A surface crowded with glutamates and aspartates is awkward to bind. Carboxylates are well hydrated, so a binder that covers them has to replace the lost water with suitable partners, while also fitting the few hydrophobic side chains among them. That is the problem posed by this site on a Nudix hydrolase domain-containing protein from the DPANN group of archaea.

The target sequence: MVEKFIDIVDEEDNVTGKATYEEIMDKGLIFRAANVFVFNSKGELFVHKRSRNLSTFPGMYDVKMGGIVDSGESYDEAAVRELKEESRIENIELEFLFTFKFRSSKYKNNRKVYKCVYDGDITLQEEEIEEGRFMTIEETKKLIEEGKVSESAVEVFKEYLRKRKTL

The starting design, a 70-residue helical minibinder: MTDEEIVRAIVEKKFPILYPLGWDVGKPKEQLEEEGFAFLLRVYRRAKEKGELEKNAELALFRRLRRHYQ

Every structure and every effect on binding described here is computed, with no measurement behind it. Each trial alters the baseline, meaning the best design so far, and is compared with it. Changes always refer to binder residues. The starting design has no reliably predicted binding mode, so its side chains have no known partners.

Trial 1 makes R46H in helix 2, E52D in the following loop and R66L in helix 3. The variant ranks worse and still has no dependable placement. Giving up two arginines may be unhelpful against an acidic surface, but there are no contacts to check that against.

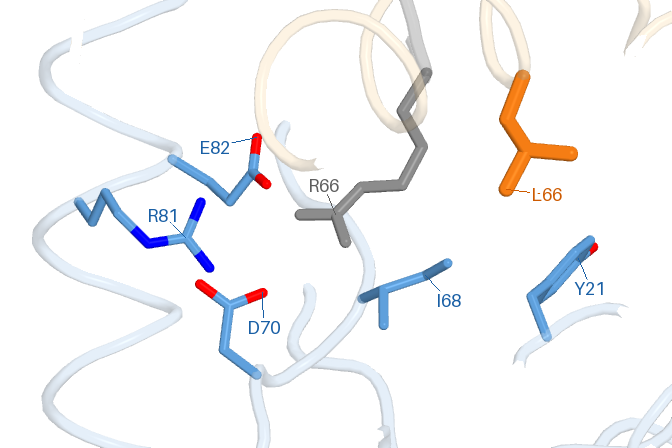
R66L near target Y21, I68, D70 and R81, with the old side chain in gray, the new one in orange and target residues in blue. Throughout, dashed lines are the polar contacts of just the one model drawn; the text goes by what most predictions agree on, which may be fewer bonds.

Trial 2 pairs E35S in helix 2 with Q70H at the C-terminus, neither position having an assigned partner. The pair is predicted to be damaging. Where the binder sits remains uncertain, which leaves the reason open.

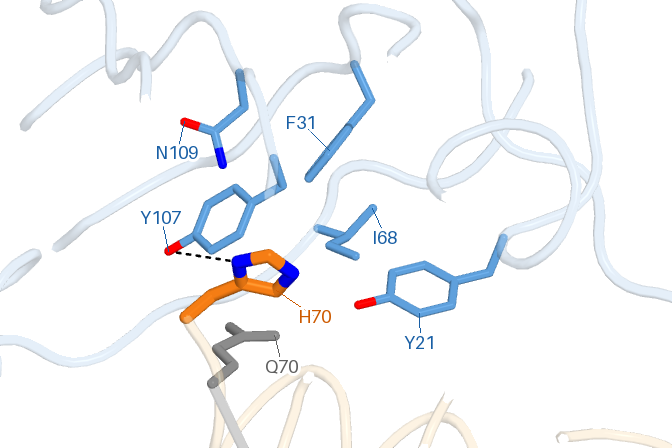
Q70H in superposed models, with target Y21, F31, I68 and Y107.

Trial 3 reverses two charges, with R42E in helix 2 and E58R in helix 3. This too ranks worse. Net charge is unchanged, so its distribution may matter, although no credible complex emerges to show how.

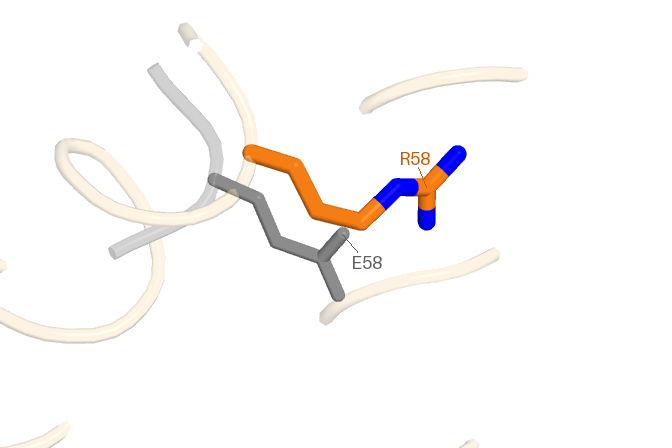
E58R in superposed models, with no target residue near enough to draw.

Trial 4 combines E35T with R67Y and Y69N in helix 3. The predicted effect is damaging. An arginine is lost and an aromatic ring effectively moves along the helix, but the binding mode stays unresolved and the cause unknown.

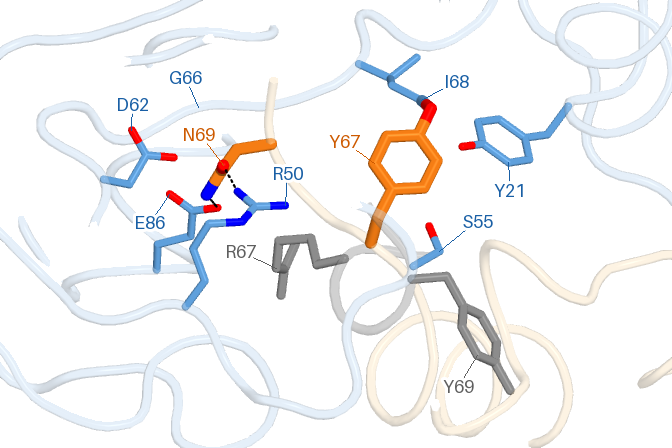
R67Y and Y69N among target Y21, R50, S55, I68 and E86.

Trial 5 puts a small polar residue in each helix through G22S, F39S and R64N. The set is predicted to be tolerated, ranking about level with the baseline, and is not kept. The backbone of binder S22 hydrogen-bonds to target K158, while S39 and N64 find no consistent partner. A tie with a design that cannot be placed says little about what these positions need.

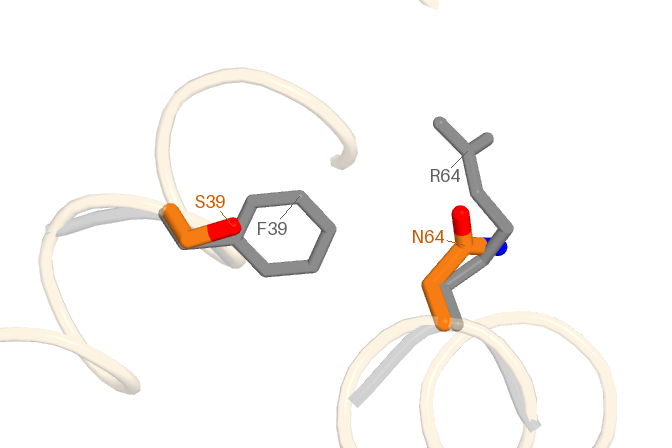
R64N and F39S in superposed models, with no target residue near enough to draw.

Trial 6 makes E35M and F39I in helix 2, replacing an acid and an aromatic ring with aliphatic side chains. It ranks worse than the starting design. The extra hydrophobicity produces no well-defined interface to interpret.

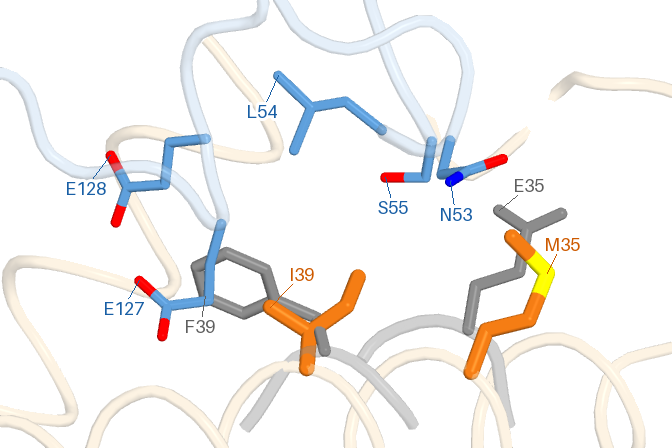
F39I and E35M beside target N53, L54, S55, E127 and E128.

Trial 7 tries P20F and L21M in helix 1 along with R66N. Together they are predicted to be damaging, and the binder remains unplaced. Both variants lacking binder R66 have now lost ground, though each carries other changes.

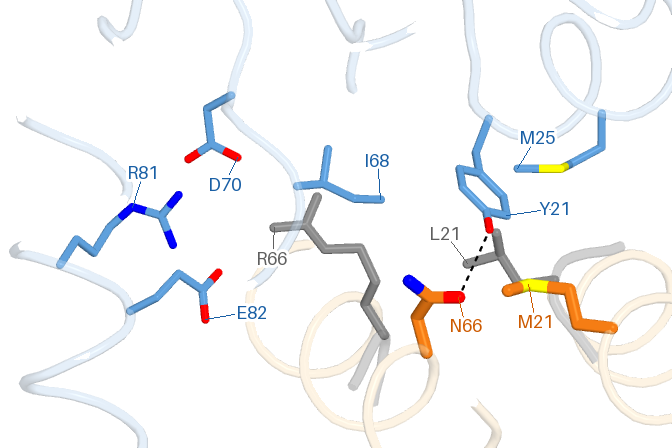
R66N and L21M near target Y21, M25, I68, D70 and R81.

Trial 8 makes I17Y in helix 1, V43N in helix 2 and F62Y in helix 3, again at positions without known contacts. It ranks far better, and all three changes enter the baseline. There is now a confidently modelled complex. Binder Y17 rests against target K4, binder N43 against target E127, and binder Y62 lies on target E3 while hydrogen-bonding to its backbone. Each change adds a polar group to a purely hydrophobic position, which plausibly suits such a charged surface, but none can be credited individually.

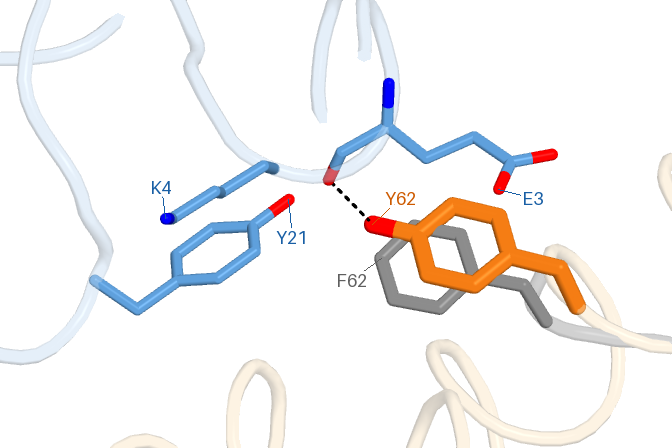
F62Y next to target E3, K4 and Y21.

Trial 9 makes K14E and Q70L. In the baseline, binder K14 forms a salt bridge with target E3, and binder Q70 lies against target I68 with a backbone hydrogen bond to target T56. The result ranks far worse. Binder E14 pairs with target K4 instead, and L70 only grazes target Y21, T56, F57 and I68. Binder L18 and P20 lose contact with target Y21, W23 moves from target E22 to K106, and binder Y62 picks up target K4. The binder seems to have shifted, with the replacement salt bridge failing to make up for lost packing.

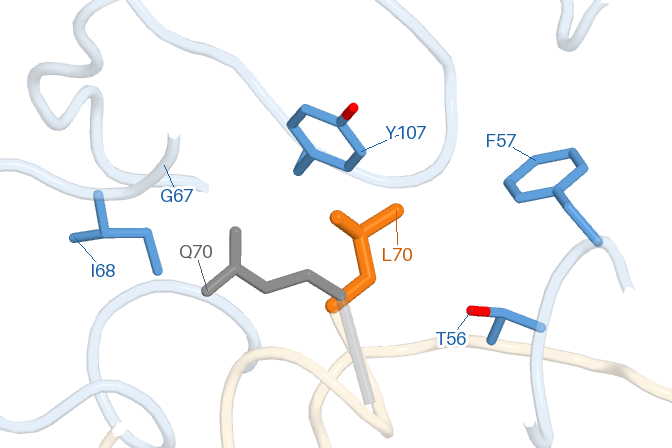
Q70L among target T56, F57, G67, I68 and Y107.

Trial 10 combines Y17I with R63H. Binder Y17 contacts target K4, while R63 bridges target D70 and E85 and lies against the like-charged target R81. The combination is predicted to be severely damaging, and no reliable complex remains. Histidine is shorter than arginine and mostly neutral, so it probably cannot serve both carboxylates. Removing the tyrosine may contribute as well.

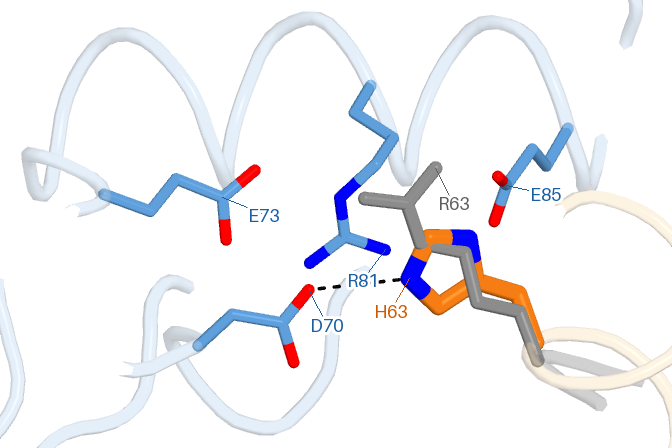
R63H facing target D70, E73, R81 and E85.

Trial 11 makes E35W and Y69L. Both old residues meet target S55, E35 through a hydrogen bond and Y69 through packing. This variant ranks far worse and can no longer be placed with confidence. Tryptophan cannot accept a hydrogen bond as a carboxylate does, and leucine lacks tyrosine's broad face, so the hold on this target loop may be weakened from two sides.

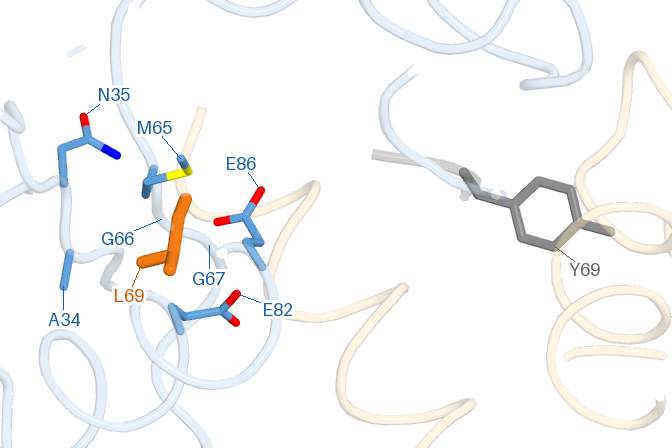
Y69L in superposed models, with target A34, N35, M65, E82 and E86.

Trial 12 brings together K50R, Y62H and R67M. Binder K50, in helix 2, sits close to the like-charged target R88, and Y62 holds target E3. Binder R67, though near target R81, forms salt bridges with target E82, E85 and E128 and touches E86. The prediction is heavy damage, with the binding mode lost. Methionine leaves that acidic cluster without its counter-charge, a likely cause, although histidine may also fall short of the target backbone.

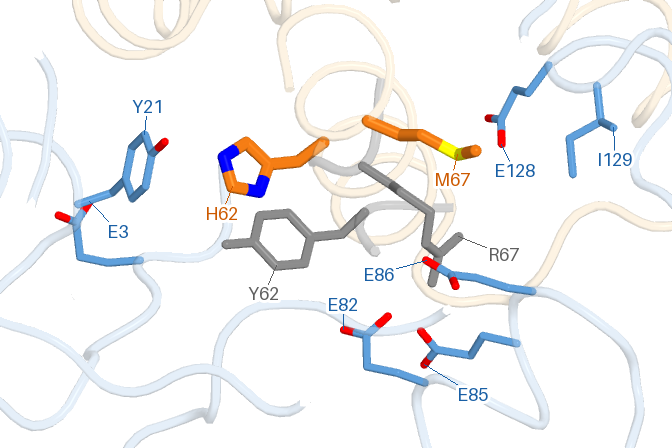
R67M and Y62H with target E3, Y21, E82, E85, E86 and E128.

Trial 13 makes L21Q and Y62F. Binder L21 nestles against target Y21 and I68, and binder Y62 has its hydrogen bond to the backbone of target E3. The design ranks far worse, with no trustworthy interface. Glutamine puts an amide on a hydrophobic patch, while phenylalanine keeps the ring but removes the hydroxyl. Either mismatch could be responsible.

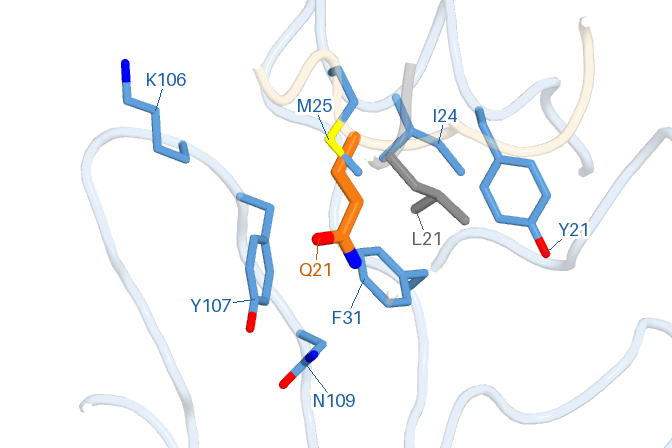
L21Q in superposed models, with target Y21, I24, M25 and F31.

Trial 14 makes K14F, L59F and R66S. Binder K14 and L59 both engage target E3, by charge and by packing respectively. Binder R66, near target R81, hydrogen-bonds to target Y21, lies on Y21 and I68, and pairs with D70. These changes are predicted to be strongly damaging, and the complex becomes uncertain. Neither phenylalanine can balance a carboxylate, and serine is probably too short for any of the arginine's jobs.

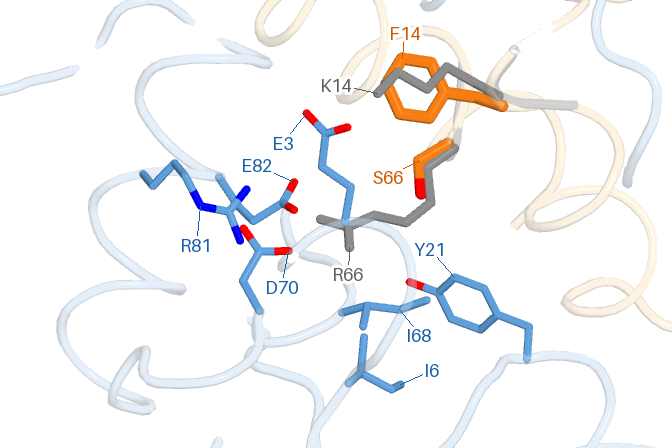
R66S and K14F in superposed models, with target E3, Y21, I68, D70 and R81.

Trial 15 pairs W23R, in helix 1, with R42A. Binder W23 lies across target E22 and M25, and binder R42 leans on target N53. The pair is predicted to be advantageous, and both changes join the baseline. Binder R23 forms a salt bridge with target D26, while A42 just brushes target E127. Binder Y62 gains a hydrogen bond to target Y21, although R66 stops packing on that ring and binder D24 loses its salt bridge and packing with target K106. A cation plausibly suits this acidic helix better than an indole does, and R42 had no salt bridge to lose, but the two contributions cannot be separated.

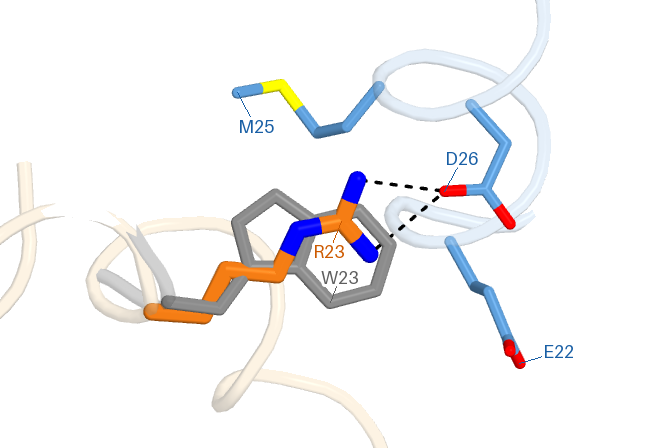
W23R alongside target E22, M25 and D26.

Trial 16 makes D24S and V25I in the first loop and L32Y in helix 2. Binder D24 is in marginal contact with target K106, V25 sits on target T56, and L32 skims target S55. It ranks far worse. Binder S24 now packs against target K106, while I25 and Y32 do much as their predecessors did, so the local contacts don't explain the drop. Elsewhere, binder R66 regains its packing on target Y21, but L59 leaves target E3 and Q70 loses its backbone hydrogen bond to target T56, hinting at a less favorable overall fit.

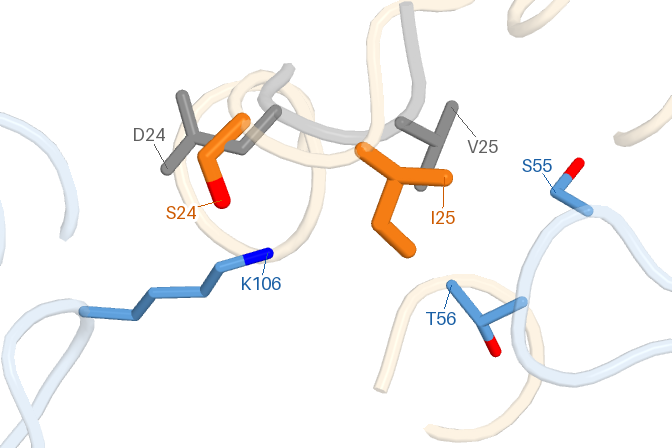
V25I and D24S near target S55, T56 and K106.

Trial 17 makes E35S, F39Y and H68R. Binder E35 hydrogen-bonds to target S55, and F39 packs against target L54, E127 and E128. Binder H68 lies on target L54 and S55, with a hydrogen bond to S55 and a backbone one to T56. The set is predicted to be very damaging, and a defined binding mode disappears. All three changes converge on one target loop, where serine may be too short and the other two too large. An added arginine evidently does not guarantee a gain, even on an acidic target.

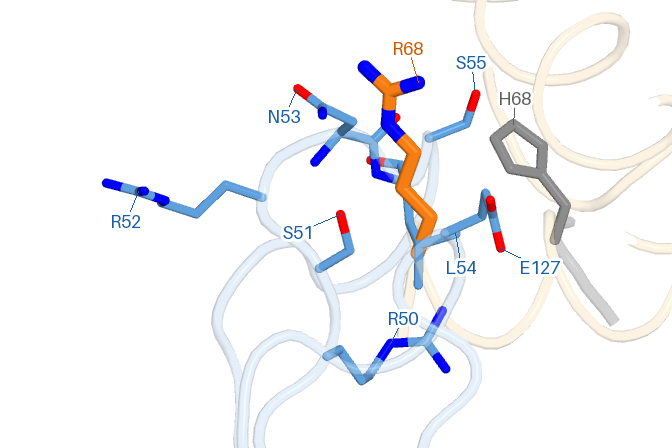
H68R in superposed models, with target R50, N53, L54, S55 and E127.

Trial 18 makes L21A, A42R and H68F. Binder L21 covers target Y21 and I68, A42 hardly reaches target E127, and H68 grips target L54, S55 and T56. The variant ranks far worse, again without a reliable complex. Alanine would uncover the hydrophobic patch, and a phenyl ring cannot hydrogen-bond as imidazole can. Restoring R42 seems a less likely cause, since an earlier well-placed baseline carried it.

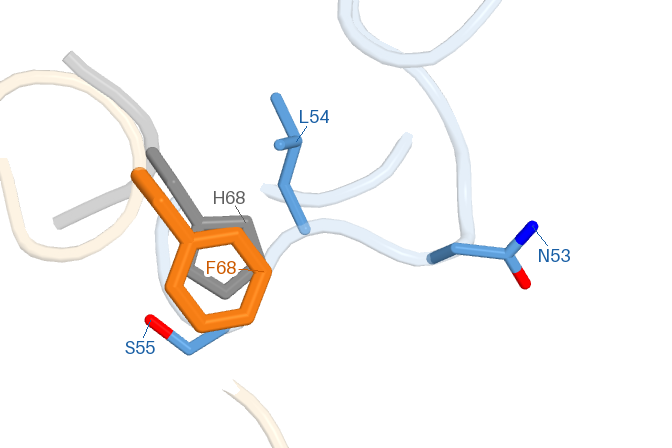
H68F beside target N53, L54 and S55.

The best design overall is the one from trial 15, which carries I17Y, W23R, R42A, V43N and F62Y. It ranks far better than the start and has a confidently predicted interface.

Its sequence: MTDEEIVRAIVEKKFPYLYPLGRDVGKPKEQLEEEGFAFLLANYRRAKEKGELEKNAELALYRRLRRHYQ

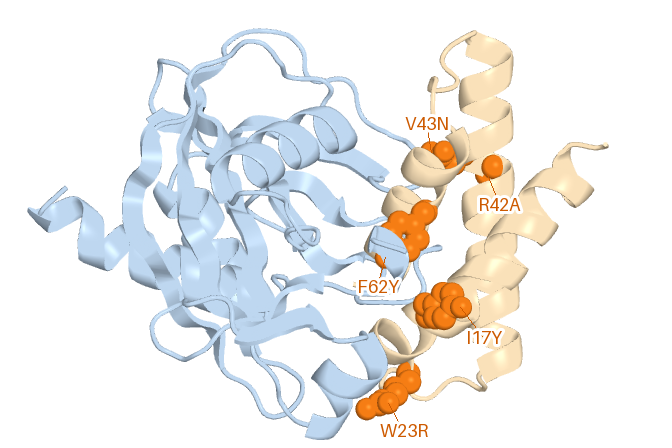
The final complex, with the target in pale blue, the binder in pale orange and side chains that differ from the start as orange spheres.

The predictions favor long cations aimed at particular carboxylates. Binder R63, R64, R66 and R67 in helix 3 serve target D70, E82, E85 and E128, despite the nearby target R81. Binder R46 pairs with target E126 and E127, K14 with E3, and R23 with D26, while binder E52 supplies an acid for target R88.

Between the charges, the models favor hydrophobic cover and well-placed hydrogen bonds. Binder L18, P20 and L21 gather on target Y21, with L21 also reaching I68, and binder F39 rests on target L54. Tyrosine suits binder position 17, against target K4, and position 62, where it hydrogen-bonds to target Y21 and the backbone of E3. A small polar residue fits position 43 beside target E127, and the target's S55 and T56 are held by binder V25, E35, H68, Y69 and Q70.

Since every trial alters several residues, these preferences are inferences. With that caution, the predictions argue against neutralizing the helix 3 arginines, replacing K14, making position 21 small or polar, removing either new tyrosine, or putting bulky or nonpolar substitutes where the binder hydrogen-bonds to the target's S55 loop.